A tryptophan near the C-terminal end of the target, a pentatricopeptide repeat-containing protein from Pentapetalae, lay in a loop beside a largely hydrophobic helical surface. A 65-residue minibinder was modelled against this site and edited in successive rounds. None of the effects on binding was measured: like the structures, they are a prediction model's guesses, though presumably sensible ones.

Target sequence: MKHTMAWTSTIIGLAMHGDSEEALQTFKRMQEDASVSPDQITYMGVLCACSHVGLVEEGQRHFTEMRNVYGIEPTIEHCGCMVDLLSMLSWPLRRSREIGRENANPAQCCCLGSSSKWL

Starting binder sequence: SKKEEAYKYLKENVEKARKEVKRYKEYELKKSGEEFEKKIEKEAIKLYQELLIKIIEKIFEILNN

Predicted complex (target, then binder):
Amino acid sequence: MKHTMAWTSTIIGLAMHGDSEEALQTFKRMQEDASVSPDQITYMGVLCACSHVGLVEEGQRHFTEMRNVYGIEPTIEHCGCMVDLLSMLSWPLRRSREIGRENANPAQCCCLGSSSKWL
Amino acid sequence: SKKEEAYKYLKENVEKARKEVKRYKEYELKKSGEEFEKKIEKEAIKLYQELLIKIIEKIFEILNN
């Protein structure tokens, strides 16, 4: 049995190392475990993973879920991550890459790092 | 398209939010002096967070309609 912190650390680690789809699959497995709940930091990893891959619809669903199912109020970091994700609506590459080759640089993820300056 | 409309809304309104927060900080620092700088920065971050949540929710409406 994993605790929330163990799940969260795994999700964040995967997202930071560019394994964003595995991070999202790990989150799905976490949600299937009735003994644990996602927290604020869990959703940082989830939204970061969505942002790296460009999964706008999935990111939208998770942001809404965070607020409405789990009662977690978005932090400035969650909001910044969503802004980054939503800015990808202008990218033609996203349209041609619905699945697969997402090579976001995890060291550049402002949602998870100290460089997540709000302005 | 809905995606183009959402992106235009995001671009325009995030920039407006940044300018509003910057103006708030400048006004409060001038009025209060520098000794309250940390408090004013915290309040500015909270204002920006609130504005961003509103923008994000509006974009969800645009994309879902």

The binder's first helix ran from target L89 and S90, past V83, to L119. Its second helix ran back from target W118 and I76, over C79 and M82, to Q60. Each round began from the best design so far, called the parent sequence, and every swap was made in the binder.

The first round introduced E4I/Y7G/Q49K, and the predicted effect was positive. In the second helix, binder Q49 had hydrogen-bonded to the backbone of target P74 and rested against T75 and I76. Lysine preserved these contacts and added a salt bridge to target E73. In the first helix, glycine at position 7 exchanged the tyrosine's packing against target S87 and S90 for a backbone hydrogen bond to S90, while position 4 made no steady contact in either form. The new charge pair offered a plausible explanation, but no swap was tested alone. All three were carried forward.

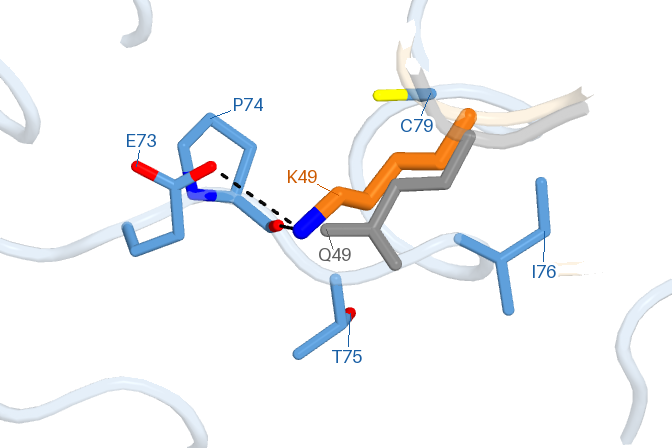
The Q49K swap is shown with the old side chain in gray, the new one in orange, and target E73, P74, T75, I76 and C79 in blue. Dashes in these pictures mark polar contacts in a single prediction; some don't hold up in repeat predictions, and the text doesn't count them.

E28L followed, with a negative predicted effect. Neither side chain at this first-helix position engaged the target steadily, so the contacts did not explain the result. The parent sequence kept its glutamate.

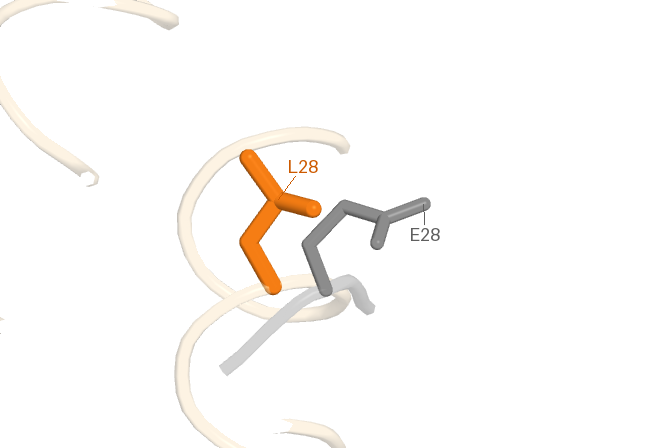
The E28L swap is shown, with no target residue near enough to be drawn.

For E57D, the predicted effect was essentially neutral. Aspartate maintained the salt bridge from the second helix to target R67, suggesting that this pairing could accommodate a shorter acid. The swap was not adopted.

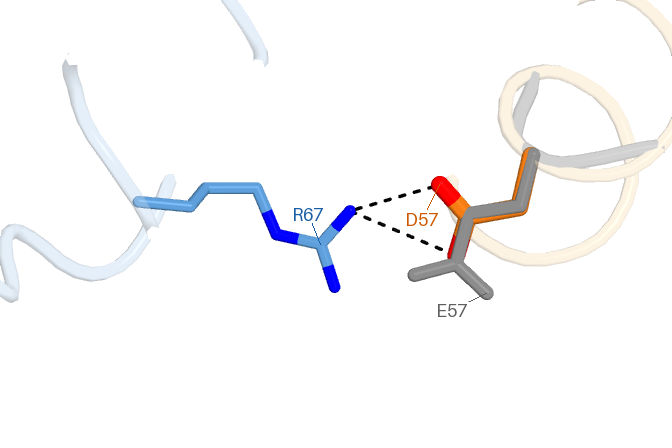
E57D is shown beside target R67.

The charge reversal K3E had a positive predicted effect. Near the start of the first helix, both lysine and glutamate lay against target L89, and no new contact accounted for the gain. An acidic residue often suits the dipole at a helix's N-terminal end, so the benefit may have arisen within the binder. E3 entered the parent sequence.

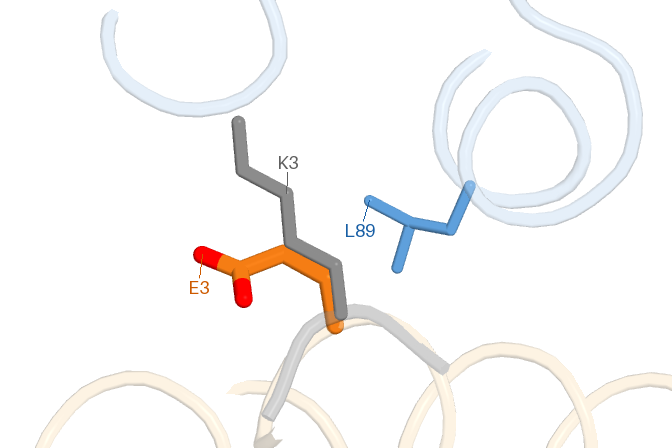
K3E appears next to target L89.

With V21T, the prediction was negative. Threonine still touched target L119 from the first helix, as valine had. The two are similar in shape, but threonine replaces a methyl group with a hydroxyl, which was probably a poorer partner for leucine. Valine stayed.

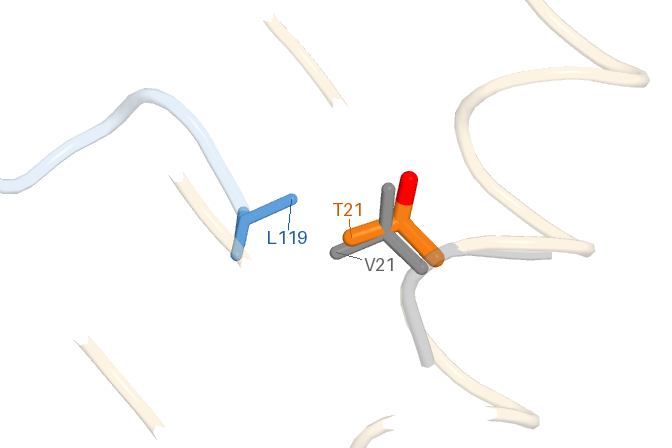
V21T is drawn with target L119.

The next round tested L10I, whose predicted effect was negative. In the parent sequence, L10 of the first helix lay against target L86 and S87. Isoleucine also reached target V83, and binder I56 gained contacts with target V83 and L86. The broader contact brought no benefit, perhaps because a side chain branched next to the backbone fitted this helical position less well. Leucine was retained.

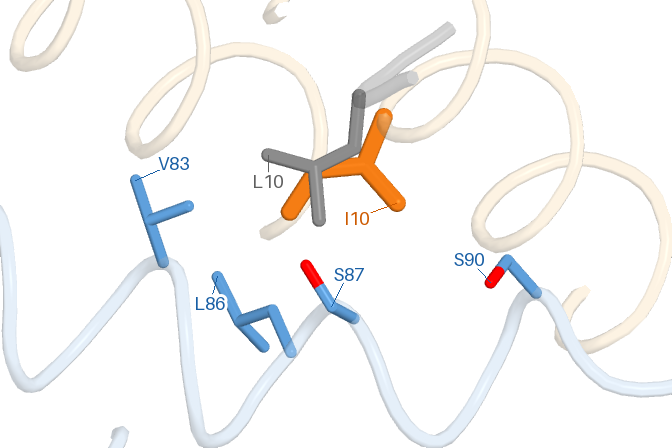
L10I is shown among target V83, L86, S87 and S90.

Shortening a second-helix side chain through I59V gave a positive predicted effect. Valine kept the isoleucine's contact with target L86, and binder I56 and F60 now met that leucine as well. Removing a little bulk may have let these neighbours settle around it. V59 was carried forward.

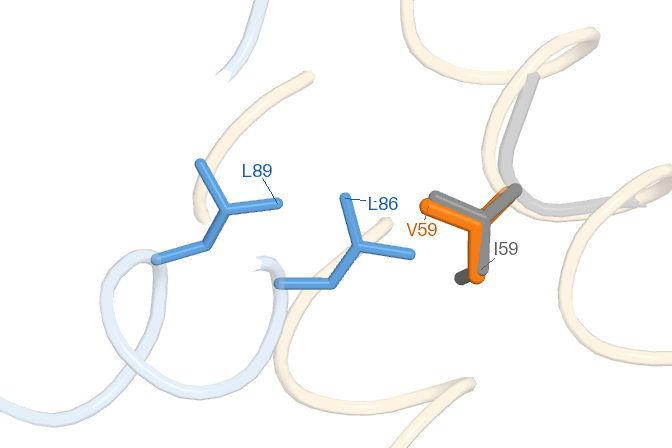
I59V is shown with target L86 and L89.

The predicted effect of F60I was negative. From late in the second helix, the phenylalanine had spread across target Q60, F63, M82 and L86, whereas isoleucine touched only target Q60. The ring apparently supplied the reach and flat surface needed to cover this aromatic and aliphatic patch, and it remained in the parent sequence.

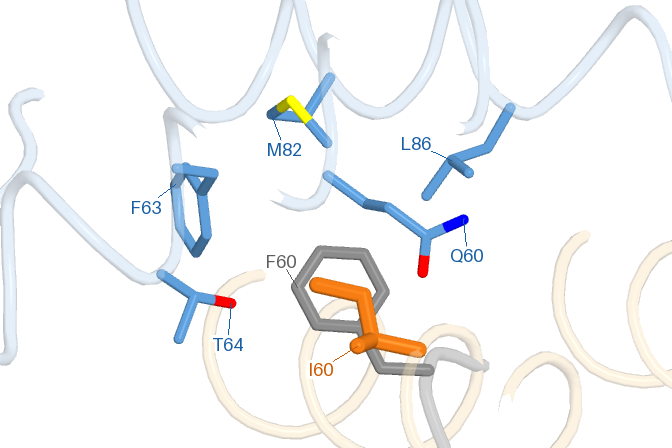
F60I is drawn against target Q60, F63, T64, M82 and L86.

L52W produced a strongly negative predicted effect. Leucine in the middle of the second helix had sat against target C79 and V83, and tryptophan extended this footprint to target I76, G80 and W118. Elsewhere, however, binder V21 lost target L119 and binder I53 lost target P74. The large indole seemed to make its own contacts at the expense of the surrounding fit, and the swap was discarded.

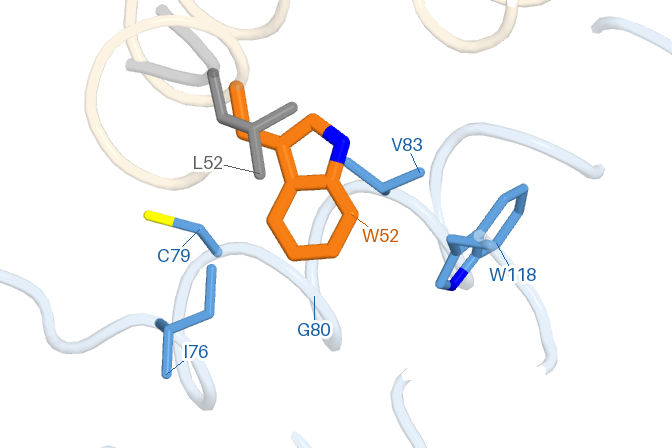
L52W appears with target I76, C79, G80, V83 and W118.

When I45T was tried, the predicted effect was strongly negative. Both residues contacted target I76 from the second helix, so the partner was unchanged. The likely cost lay in presenting a smaller, partly polar side chain to a hydrophobic one. Isoleucine was kept.

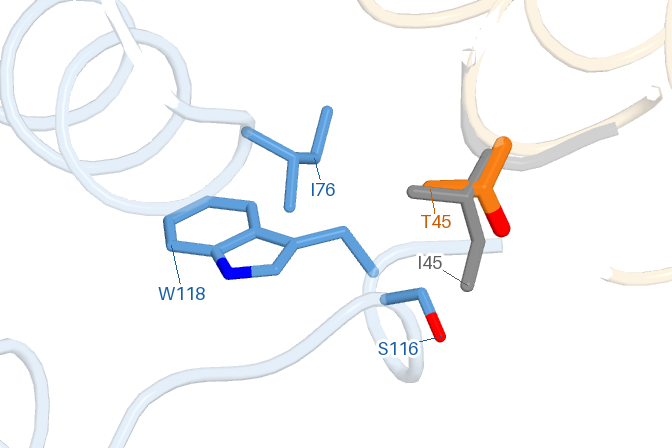
I45T is shown near target I76, S116 and W118.

A44Y, one position earlier, was also strongly negative in the prediction. Neither alanine nor tyrosine made steady contact with the target, yet binder V21 parted from target L119 and binder L52 from target V83. The added bulk may have disturbed the arrangement of the binder's helices and thereby the interface. The parent sequence was unchanged.

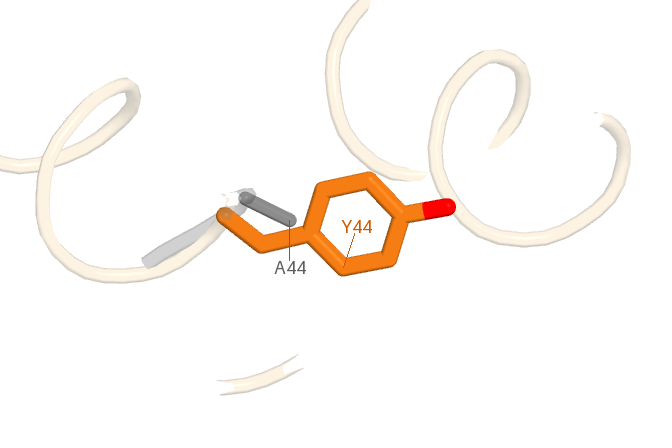
A44Y is shown without target residues, none being close enough to draw.

The combination R23E/I45T/E57D had a large negative predicted effect and was set aside. Position 23 in the first helix had no lasting target contact before or after, T45 still met target I76, and D57 still paired with target R67. Since I45T alone had been very unfavorable and E57D alone neutral, threonine was the likeliest cause, although the contribution of R23E remained unknown.

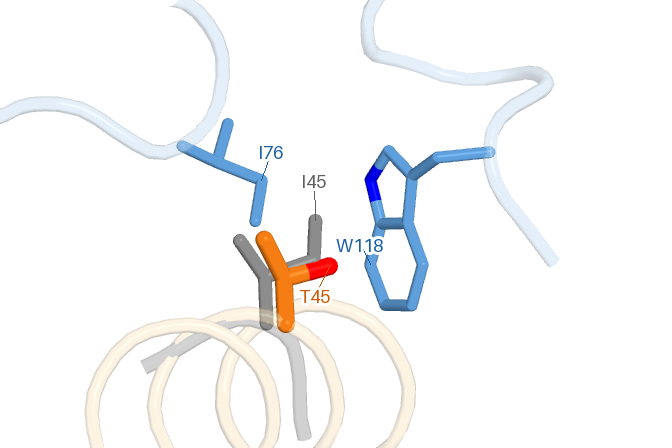
The I45T swap of this combination is drawn with target I76 and W118.

For G7E/K49A/E57D, the prediction came out strongly negative. Where glycine had offered a backbone hydrogen bond to target S90, glutamate leaned on target S87 and S90 and hydrogen-bonded to both the side chain and backbone of the latter. Alanine at position 49 retained only target I76, giving up the salt bridge to E73, the hydrogen bond to P74 and the contact with T75. Binder D57 held target R67. Elsewhere, binder R18 gained target W118, while binder L52 and N64 lost target V83 and Q60, respectively. Losing the lysine's hold on the target loop was a plausible cause, but it could not be separated from G7E. None of these swaps was kept.

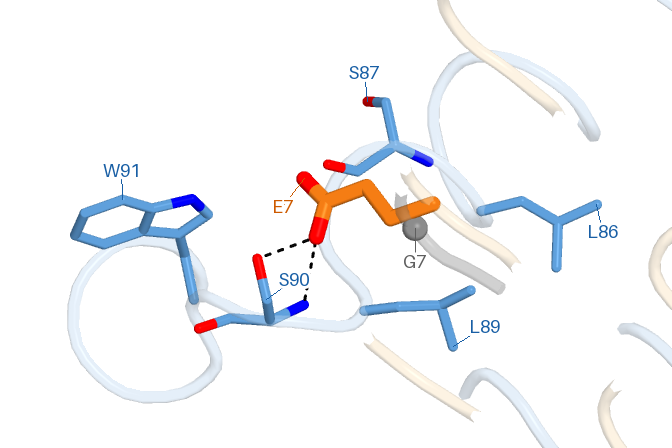
G7E is shown with target L86, S87, L89, S90 and W91.

A further round combined I4E/E57V/F60Y, with a markedly negative predicted effect. Position 4 still had no steady partner. Valine at position 57 could not form the salt bridge and only grazed target R67, while tyrosine at position 60 left the phenylalanine's hydrophobic patch and scarcely reached target Q60. The binder shifted on the target, its V21 and N64 losing target L119 and Q60, respectively. Removing the charge pair and bringing a hydroxyl to a nonpolar patch may both have contributed, and the variant was dropped.

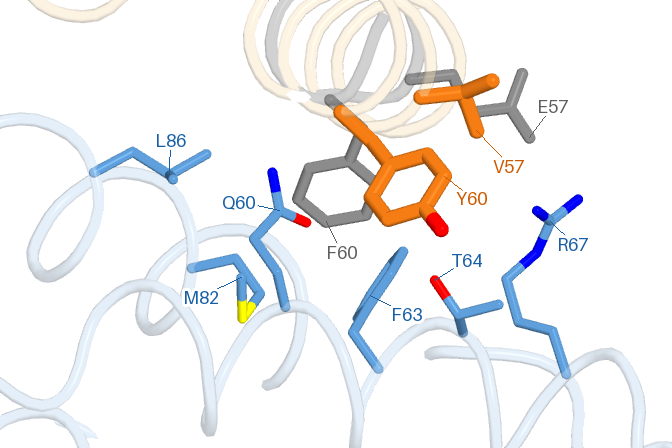
F60Y and E57V are drawn with target Q60, F63, T64, R67, M82 and L86.

The predicted effect of L10Y was strongly negative. Tyrosine kept the leucine's contacts with target L86 and S87, added V83 and S90, and hydrogen-bonded to the V83 backbone. Meanwhile, binder V14 lost target V83 and binder F60 lost target L86. As with isoleucine here, fit appeared to matter more than additional contacts, and leucine stayed.

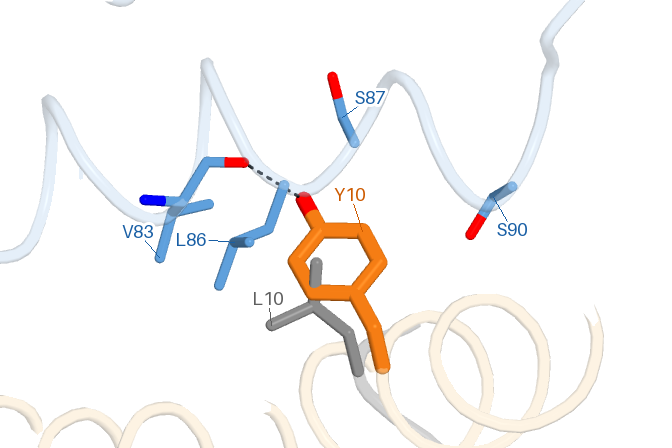
L10Y appears among target V83, L86, S87 and S90.

Together, L10A/I45Y/E57D gave a strongly negative predicted effect. Alanine at position 10 kept target L86 but lost S87, tyrosine at position 45 reached target W118 as well as I76, and D57 preserved the bridge to target R67. Binder V21 gained target W118, but binder G7 lost its hydrogen bond to target S90 and binder I53 its contact with target P74. Too little bulk at one position and too much at another may have unsettled the fit, though neither swap was isolated. The parent sequence stood.

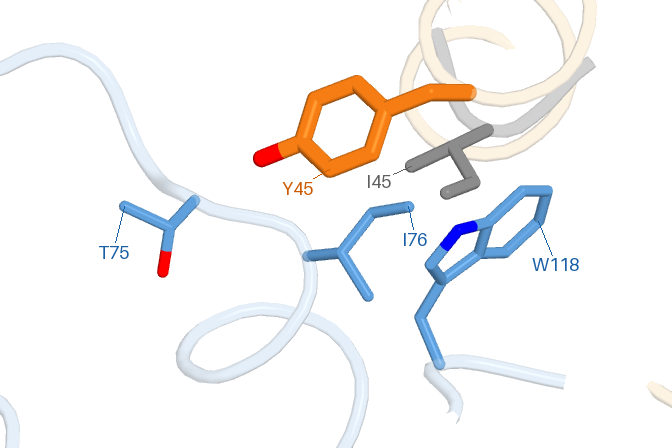
I45Y is shown beside target T75, I76 and W118.

With Y48F/I53Q/I56M, the predicted effect was large and negative. All three positions lay in the second helix. Tyrosine at position 48 had contacted target I76 and W118, whereas phenylalanine met W118 and L119. Glutamine at position 53 kept target C79 but lost P74, and methionine at position 56 kept target F63, C79 and M82 but lost L86. The packing along this helix had probably loosened, but no single swap could be blamed, and none was adopted.

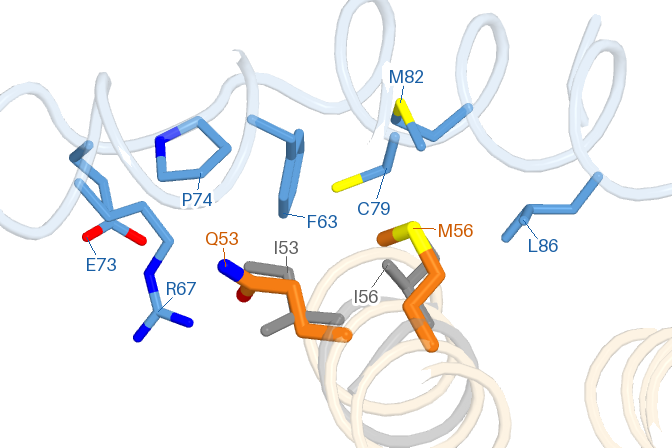
I56M and I53Q are drawn with target F63, R67, E73, P74, C79, M82 and L86.

The best design overall therefore carried K3E/E4I/Y7G/Q49K/I59V. Relative to the start, the combined predicted effect was strongly positive, and the interface was modelled with confidence.

Final binder sequence: SKEIEAGKYLKENVEKARKEVKRYKEYELKKSGEEFEKKIEKEAIKLYKELLIKIIEKVFEILNN

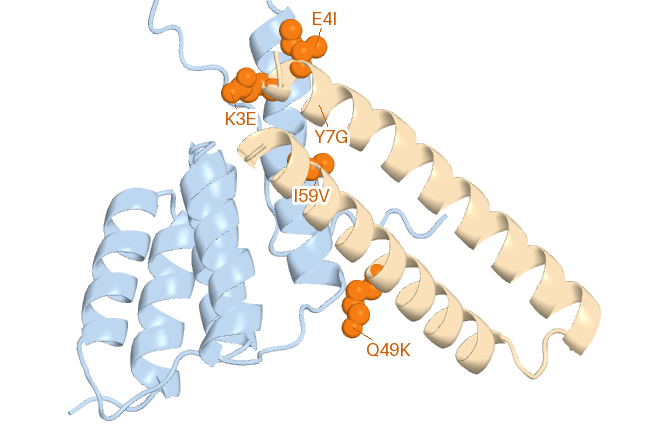
The final complex is shown with the target in pale blue, the binder in pale orange, and the side chains that differ from the start as orange spheres.

Against this target, the predictions favored a closely fitted hydrophobic face on the second helix: I45 and Y48 at target I76, with Y48 also at W118; L52, I53 and I56 around target C79; and F60 across target F63, M82 and L86, with the compact V59 beside it. On the first helix, they preferred leucine at position 10, nonpolar valine at 21 and glutamate at 3. Polar contacts bordered this face, namely an acid of either length at position 57 for target R67 and, supported only as part of a combination, K49 for target E73 and the G7 backbone for target S90. The predictions disfavored threonine at positions 21 and 45, loss of the phenylalanine at 60, and large aromatics at 10, 44 and 52, even where these added contacts of their own.